# Reshaping a Nanobody Around a Surface Tryptophan

A tryptophan dominates this site. It is broad, flat and mostly greasy, and it sits on a helix of the target where a binder can surround it. The target is a transposase IS200-like domain-containing protein from unclassified Candidatus Hydrogenedentes, and the binder is a nanobody. Every structure here is modelled, and every shift in binding is a computer's forecast, not a laboratory observation.

Target sequence: MMQSMVRRARTIITGFVHHIAHYSMDGRDVLTNTDDFKTYLEYLEKFSKKNGLSLWAYCLLPDHIRLVAVPRDVGALAAAVRDTHAAYAGYANWRGLTSGRVWKNRFSSCVLDDMFVWSAVRLVESLPVRLGLVKKAEKYRWSSAAPHCGLRQDAVLTASFPPPGVIENWPEWLAGAESESALEKRLLLNTRTGHPFGGTAFIEELEKQTGRILRPQKRGPKPRA

Starting nanobody sequence: QVQLQESGGGLVQAGGSLRLSCAASGSIDSFDYMGWYRQAPGKEREFVAGITLGGTTYYADSVKGRFTISRDNAKNTVYLQMNSLKPEDTAVYYCAVVNIAAILKNDDDDDGLLYWGQGTQVTVSS

Folding the sequences together gives this model.
């Protein structure tokens, strides 16, 4: 009998900011044209509002999505993402993008230390530049960069972010994201594993609040020995 | 449960027209997406045209300008008007429909909750 796989529970902390990623099943493009992106955003708005997930930032890419968001309660994040992605999968299968699973089995998420929240927003919104899709982040239509730069209204985003006056020139701030490329690798790693992204003091505080062990633990066949 | 009844297929000369219909019945009384796929011999099934509940339409590049999709929400019926038919349009045409609420209730549907008709043959002779 093949070894059964026990999936790790995601660390989701009500009221804290999380980075979320979800990739297509086979690395294929599942968001390919304007209608696809608009359809996804309509479902994202609907189900984030229905479930109490406040969206601070997003970036939709052809083969995956990235979100920065705050859940109102423990179930809010998972329900909003699950329902958005299930509805989008129905659309994608119906229009012929794929004939099976659209998304990888589960989304990934990690809770963010306050000290990394601004970096996470910057990295998410500047990702299309690093991928070569646009020269300036605010020119990418399918992210929160343009609305945060004041170029359009966006009902998907919470009105409570960003606080006024913290970032004086959003386009210029996004253009400086290259200085944080090493941080992005760490963010993506913690998002994949589900471990909180922050310093030891942050992790210890979350353990006290939740009563759970949240620091990384050794597991399985890693090539360390 | 949903039953899909396709009709309107047949044999036609190149340049001719056919109109396909697909009527949906059963416990689900509305569909967010309705549309048509086709499968030619030895080919994979491909999307042809689709229409949303709100009337937004989608077409494969190979049929744009020649095919028109429409729906009658009161009858739960989708239509495909096929004009200027080519031998390359020869295929079995399948109706496909989606109800999003049903998808959200189903935990393990790998294909999304697409309901398929049995297909109707369209043959375009040269």
């Amino acid at each position: 009998m093949m070894q059964s796989m026990v999936r790790r529970a995601r660390t989701i902390i009500t009221g804290f900011v999380h980075h979320i990623a979800h990739y297509s099943m086979d690395g294929r493009d599942v968001l390919t044209n304007t209608d696809d992106f608009k359809t996804y955003l309509e479902y994202l708005e609907k189900f984030s509002k229905k479930n109490g997930l406040s969206l601070w930032a997003y970036c939709l890419l052809p083969d995956h999505i990235r979100l920065v968001a705050v859940p109102r309660d423990v179930g809010a994040l998972a329900a909003a993402v699950r329902d958005t992605h299930a509805a989008y999968a129905g659309y994608a299968n119906w229009r012929g993008l794929t004939s099976g699973r659209v998304w990888k089995n589960r989304f990934s998420s990690c809770v963010l230390d306050d000290m990394f929240v601004w970096s996470a927003v910057r990295l998410v919104e500047s990702l299309p530049v690093r991928l070569g899709l646009v020269k300036k982040a605010e020119k990418y239509r399918w992210s929160s960069a343009a609305p945060h730069c004041g170029l359009r209204q966006d009902a998907v985003l919470t009105a409570s972010f960003p606080p006024p006056g913290v970032i004086e020139n959003w386009p210029e701030w996004l253009a400086g994201a290259e200085s944080e490329s090493a941080l992005e690798k760490r963010l993506l790693l913690n998002t994949r594993t589900g471990h909180p992204f922050g310093g030891t003091a942050f992790i210890e505080e979350l353990e006290k609040q939740t009563g759970r062990i949240l620091r990384p633990q050794k597991r399985g066949p890693k090539p360390r020995a | 449960q949903v039953q899909l009844q396709e009709s309107g297929g047949g044999l036609v000369q190149a340049g001719g027209s056919l109109r396909l219909s697909c009527a949906a019945s059963g416990s689900i009384d509305s569909f967010d997406y309705m549309g048509w796929y086709r499968q030619a011999p030895g080919k994979e099934r491909e999307f042809v045209a689709g229409i949303t509940l709100g009337g937004t339409t989608y077409y494969a590049d190979s049929v744009k300008g020649r095919f028109t999709i429409s729906r009658d929400n009161a009858k739960n019926t989708v239509y495909l008007q096929m004009n200027s038919l080519k031998p390359e349009d020869t295929a079995v045409y399948y109706c496909a429909v989606v109800n999003i609420a049903a998808i959200l209730k189903n935990d393990d549907d790998d294909d999304g909750l697409l309901y398929w008709g049995q297909g109707t043959q369209v043959t375009v002779s040269s």

The tryptophan is the target's W94. In the starting model, the binder's Y33, Y37, F47, Y58, V98 and L114 all pack against it, and the backbone of M34 hydrogen-bonds to it. Further along CDR3, the binder's I100 lies against the target's Y43 and A87, I103 against A86, and L104 against F47 and D83. The backbone of the binder's D111 hydrogen-bonds to the target's N93. The site also includes a loop running from G96 to N105.

Each mutant below starts from the current lead, the best design so far. Before reading past the named replacements, try to guess how each one fares.

## V98F

This mutant replaces a CDR3 valine with phenylalanine. It is predicted to diminish binding greatly, so the starting design remains the current lead. V98 packs its small, greasy side chain on the target's W94. With F98, the model no longer settles on a placement it can trust, so no new contacts can be read. Phenylalanine is also greasy, so the likelier problem is its bulk.

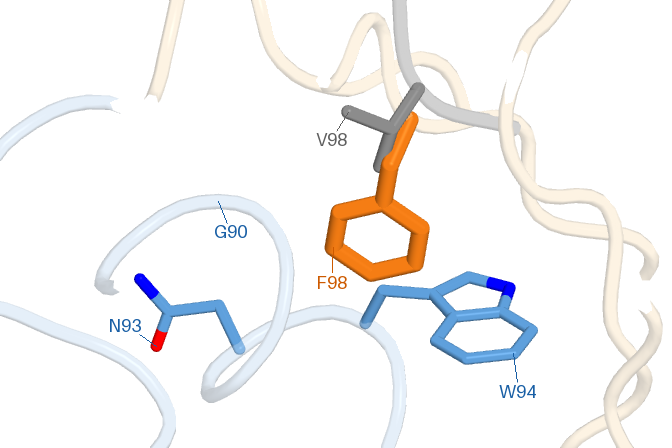
V98F beside the target's G90, N93 and W94, with the old side chain in gray, the new one in orange and the target's residues in blue. The close-ups each come from a single predicted structure, whose polar contacts are dashed; the description keeps to bonds found in a majority of the models.

## V98N

The same valine now becomes asparagine. The mutant is predicted to diminish binding severely, and the current lead stands. Again the packing of V98 on the target's W94 is what is at stake, and again the model offers no reliable placement. Asparagine is not much larger than valine but is polar, which probably suits the face of a tryptophan less well.

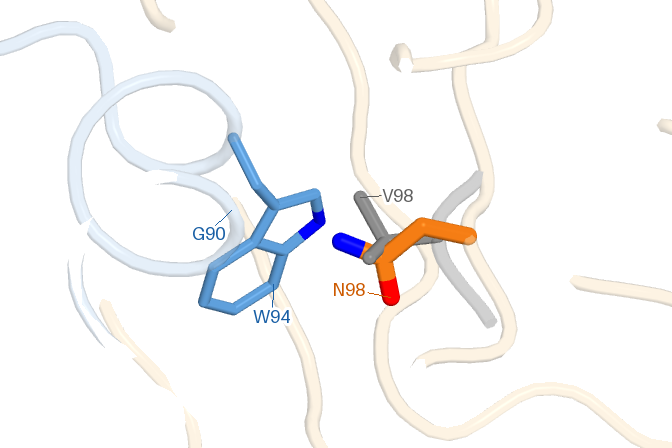
V98N beside the target's G90 and W94.

## Y33D, G50L and I100V

Three replacements arrive together: Y33D in CDR1, G50L in CDR2 and I100V in CDR3. Binding is predicted to diminish greatly, and the lead does not change. Y33 hydrogen-bonds to the target's Y43 and packs on Y91 and W94, I100 packs on Y43 and A87, and G50 only grazes W94. The mutant's placement is too uncertain to show what replaces these contacts. Trading an aromatic ring for a charged aspartate looks costly here, but the three changes cannot be separated.

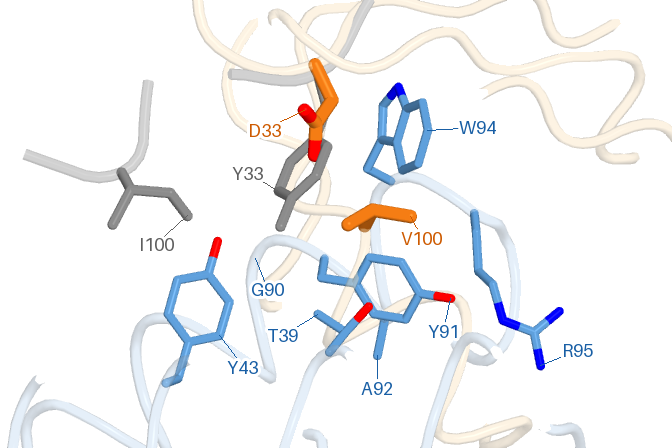
Y33D and I100V near the target's T39, Y43, G90, Y91, A92, W94 and R95.

## I51L, Y58F and A96Y

This mutant combines I51L and Y58F in CDR2 with A96Y in CDR3. Predicted binding is essentially unchanged, so the current lead is kept. The binder's position does change. Y58 packs on the target's D35, Y91 and W94, whereas F58 packs on P62, L133 and Y140. I51 and A96 had touched W94 only lightly; L51 finds no lasting contact, while Y96 packs on G132 and hydrogen-bonds to its backbone. Because the whole pose moves, the result says little about how F58 would serve at the original site.

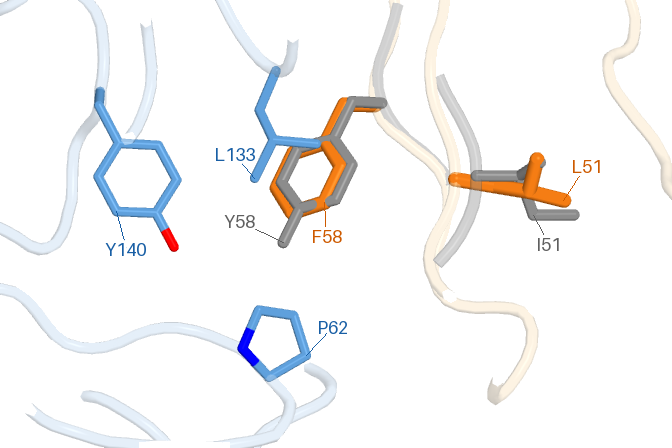
Y58F and I51L, with the target's P62, L133 and Y140.

## D109G

One aspartate in the acidic stretch of CDR3 becomes glycine. The mutant is predicted to boost binding plainly, and it becomes the current lead. Neither D109 nor G109 has a lasting contact with the target, so the contacts do not explain the gain. One possibility is that removing a negative charge from a crowded row of aspartates eases the loop.

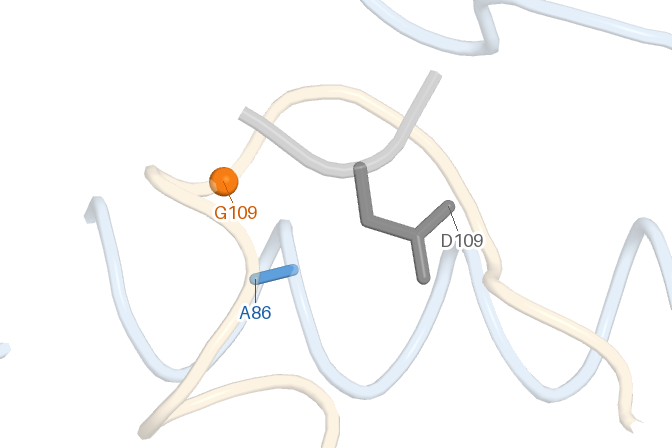
D109G, with the target's A86.

## G35A and I100D

Here G35A in CDR1 is paired with I100D in CDR3. The pair is predicted to diminish binding greatly, and the D109G design remains the lead. G35 only brushes the target's W94, while I100 packs on Y43 and A87. The model finds no dependable placement for the mutant. A charged aspartate is a poor substitute for a greasy side chain in such packing, though G35A may share the blame.

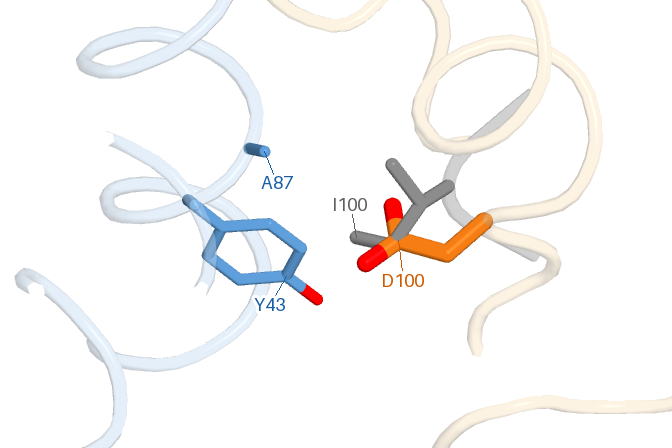
I100D, with the target's Y43 and A87.

## V98P, I100V and G109H

All three replacements fall in CDR3, and one of them alters the newly introduced glycine. Binding is predicted to diminish severely; the lead is retained. V98 packs on the target's W94 and I100 on Y43 and A87, while G109 touches nothing steadily. No trustworthy placement emerges for the mutant. Proline's rigidity may disturb the loop, but the trio does not reveal which change matters.

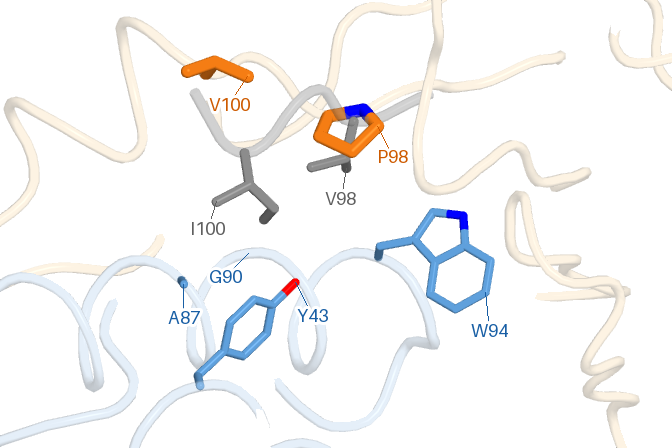
I100V and V98P, with the target's Y43, A87, G90 and W94.

## Y58H, G112L and L114H

This mutant joins Y58H in CDR2 to G112L and L114H in CDR3. It is predicted to diminish binding greatly, leaving the lead in place. In that lead, Y58 packs on the target's D35 and W94, L114 packs on W94, and G112 lightly touches A89, G90 and N93. The mutant's own contacts cannot be read with confidence. Two histidines put more polar groups where tyrosine and leucine had packed, a plausible but unproven cause.

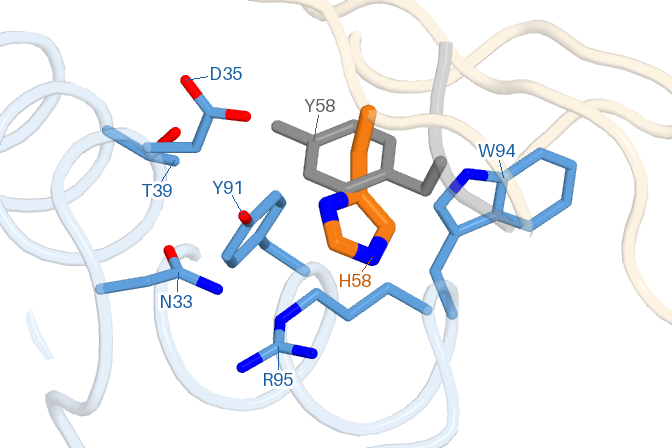
Y58H, with the target's N33, D35, T39, Y91, W94 and R95.

## Y33L, V98A and G112F

Y33L changes CDR1, while V98A and G112F change CDR3. Together they are predicted to diminish binding greatly, and the lead holds. Y33 supplies a hydrogen bond to the target's Y43 and packing on Y91 and W94, V98 packs on W94, and G112 makes only slight contact with A89, G90 and N93. The mutant has no reliable placement. Leucine cannot replace tyrosine's hydrogen bond and alanine offers less surface than valine, so lost contact is a reasonable suspicion, with G112F unresolved.

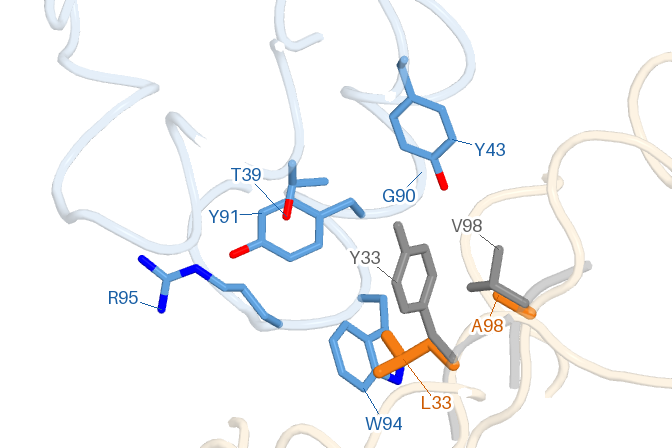
Y33L and V98A, with the target's T39, Y43, G90, Y91, W94 and R95.

## G50K and I100D

G50K in CDR2 comes with I100D in CDR3. The mutant is predicted to diminish binding severely, so the lead carries on. G50 just skims the target's W94, and I100 packs on Y43 and A87. Once more the model gives no placement worth interpreting. Both replacements bring charge to spots that had none, which probably hurts, but their effects remain entangled.

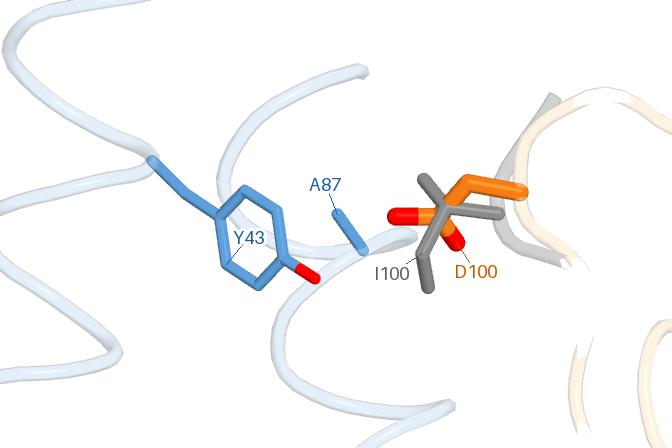
I100D, with the target's Y43 and A87.

## D107N and D110E

Two aspartates in CDR3 change, one to asparagine and the other to glutamate. Binding is predicted to improve plainly, and this mutant becomes the current lead. Position 107 has no steady contact before or after. D110 also had none, but E110 forms a salt bridge with the target's R101, packs on W103 and shares a backbone-to-backbone hydrogen bond with V102. An acid facing an arginine is a natural charge match and may explain the gain, although D107N cannot be ruled out as a contributor.

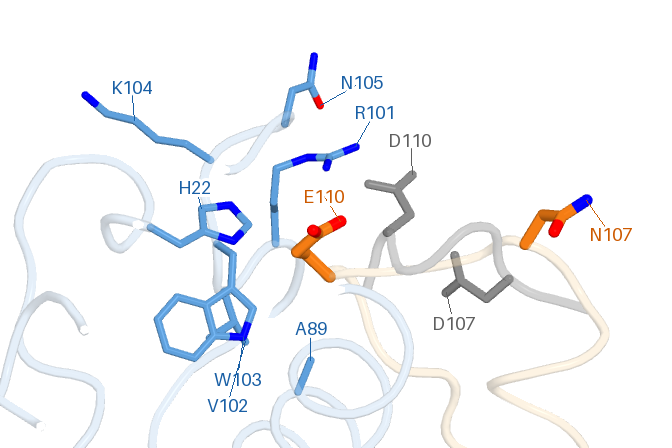
D110E and D107N, with the target's H22, A89, R101, V102, W103, K104 and N105.

## A102L and L104I

Both replacements exchange one greasy CDR3 side chain for another. Predicted binding stays about level, so the lead is not replaced. Neither A102 nor L102 holds a steady contact, and I104 keeps L104's packing on the target's F47 and D83. Elsewhere, the backbone hydrogen bond from the binder's D111 to N93 disappears. Leucine and isoleucine are similar in size and greasiness, which fits the small effect.

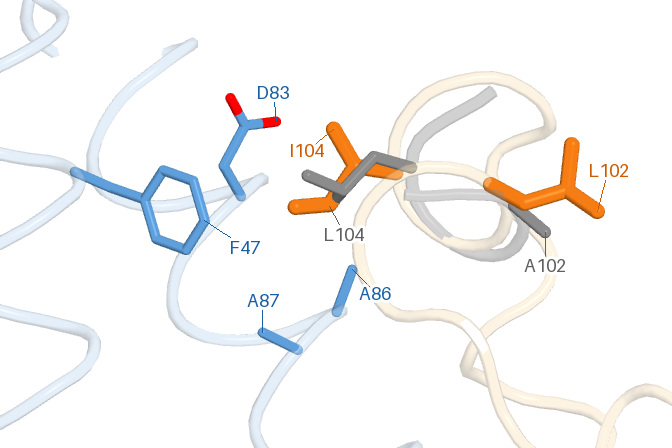
L104I and A102L, with the target's F47, D83, A86 and A87.

## A96G, E110D and D111F

This CDR3 mutant trims A96 to glycine, returns E110 to aspartate and turns D111 into phenylalanine. It is predicted to boost binding plainly and becomes the current lead. D110 keeps the salt bridge with the target's R101 and the backbone bond with V102, and packs on R101, though the packing on W103 goes. D111 had its own salt bridge with R101; F111 instead packs on G100 and R101, while its backbone still hydrogen-bonds to N93. A96's light touch on W94 is lost, as are L114's packing there and Y37's hydrogen bonds to the backbones of N93 and G96. Pairing one acid with a neighboring aromatic may suit R101 well, but the trial does not isolate either change.

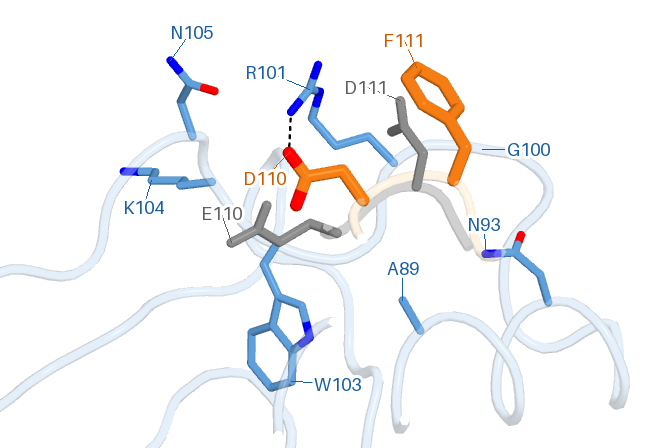
E110D and D111F, with the target's A89, N93, G100, R101, W103, K104 and N105.

## T52S and I103H

T52S in CDR2 is combined with I103H in CDR3. The mutant is predicted to diminish binding greatly, and the lead is unchanged. Surprisingly, the contacts look healthy. I103 packs on the target's A86; H103 does too, while adding packing on G90 and a hydrogen bond to A86's backbone. The binder's L104 also gains packing on A86, and position 52 still just grazes W94. The visible contacts therefore do not explain the loss.

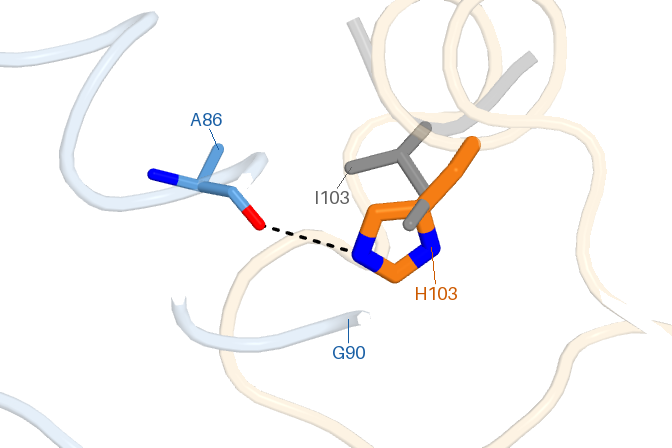
I103H, with the target's A86 and G90.

## G35T, L104V and D110T

The replacements are G35T in CDR1 with L104V and D110T in CDR3. Binding is predicted to diminish greatly, so the lead remains. The binder takes a different pose: V104 only brushes the target's I167 and W173 instead of packing on F47 and D83, and T110 lightly meets M115 and F116. D110's salt bridge with R101 is gone. Threonine has no charge to offer that arginine, a likely part of the loss, but the other two changes are not separated from it.

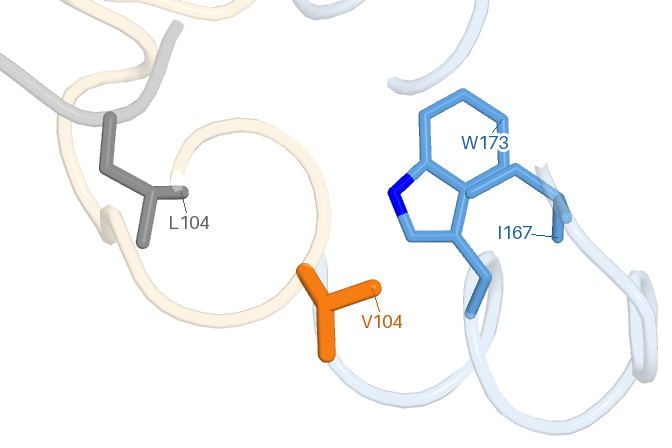
L104V, with the target's I167 and W173.

## The final design

The best design is the mutant that introduced A96G, E110D and D111F. Relative to the start, it carries A96G, D107N, D109G and D111F; position 110 is aspartate again. It is predicted to bind far better than the starting design, with moderate confidence in its modelled interface.

Final nanobody sequence: QVQLQESGGGLVQAGGSLRLSCAASGSIDSFDYMGWYRQAPGKEREFVAGITLGGTTYYADSVKGRFTISRDNAKNTVYLQMNSLKPEDTAVYYCGVVNIAAILKNNDGDFGLLYWGQGTQVTVSS

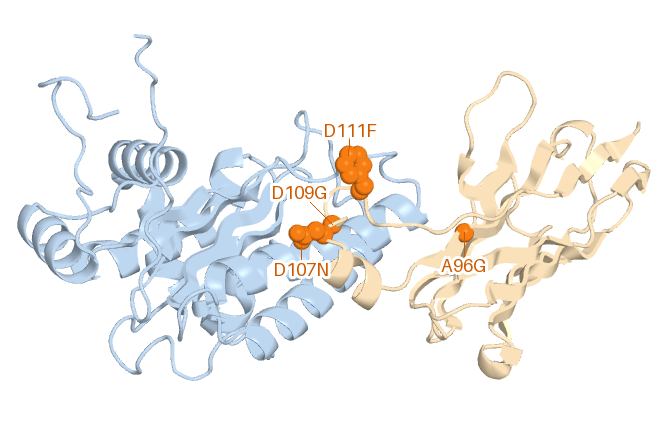
The whole final complex, with the target in pale blue, the binder in pale orange and the side chains that differ from the start as orange spheres.

## What this target wants from a binder

The predictions favor surrounding the target's W94 with aromatic and greasy side chains. In the final model, the binder's Y33, Y37, F47, Y58 and V98 do this. V98 offers the clearest lesson: phenylalanine and asparagine each fail alone, so neither more bulk nor more polarity is favored. Proline and alanine also appear in losing mutants, but only with other changes. Y33 is best kept as an aromatic that can hydrogen-bond to Y43, although aspartate and leucine were never tried there alone.

Along the neighboring helices, the predictions favor greasy side chains at I100, I103 and L104. Aspartate at position 100 loses in two different combinations, while valine there is also found only in losing groups. Isoleucine appears tolerable at position 104. Histidine at 103 is best avoided, with the caution that T52S accompanied it.

At the target's R101, the modelled preference is for an acid at position 110, where both glutamate and aspartate form a salt bridge. F111 beside it adds packing while its backbone keeps the bond to N93. Elsewhere in that acidic stretch, fewer negative charges seem favorable: D109G improves the prediction by itself, while D107N's share is unknown. Finally, changes at G35, G50 and G112 occur only in losing combinations, so leaving these glycines alone is the cautious choice, not a proven rule.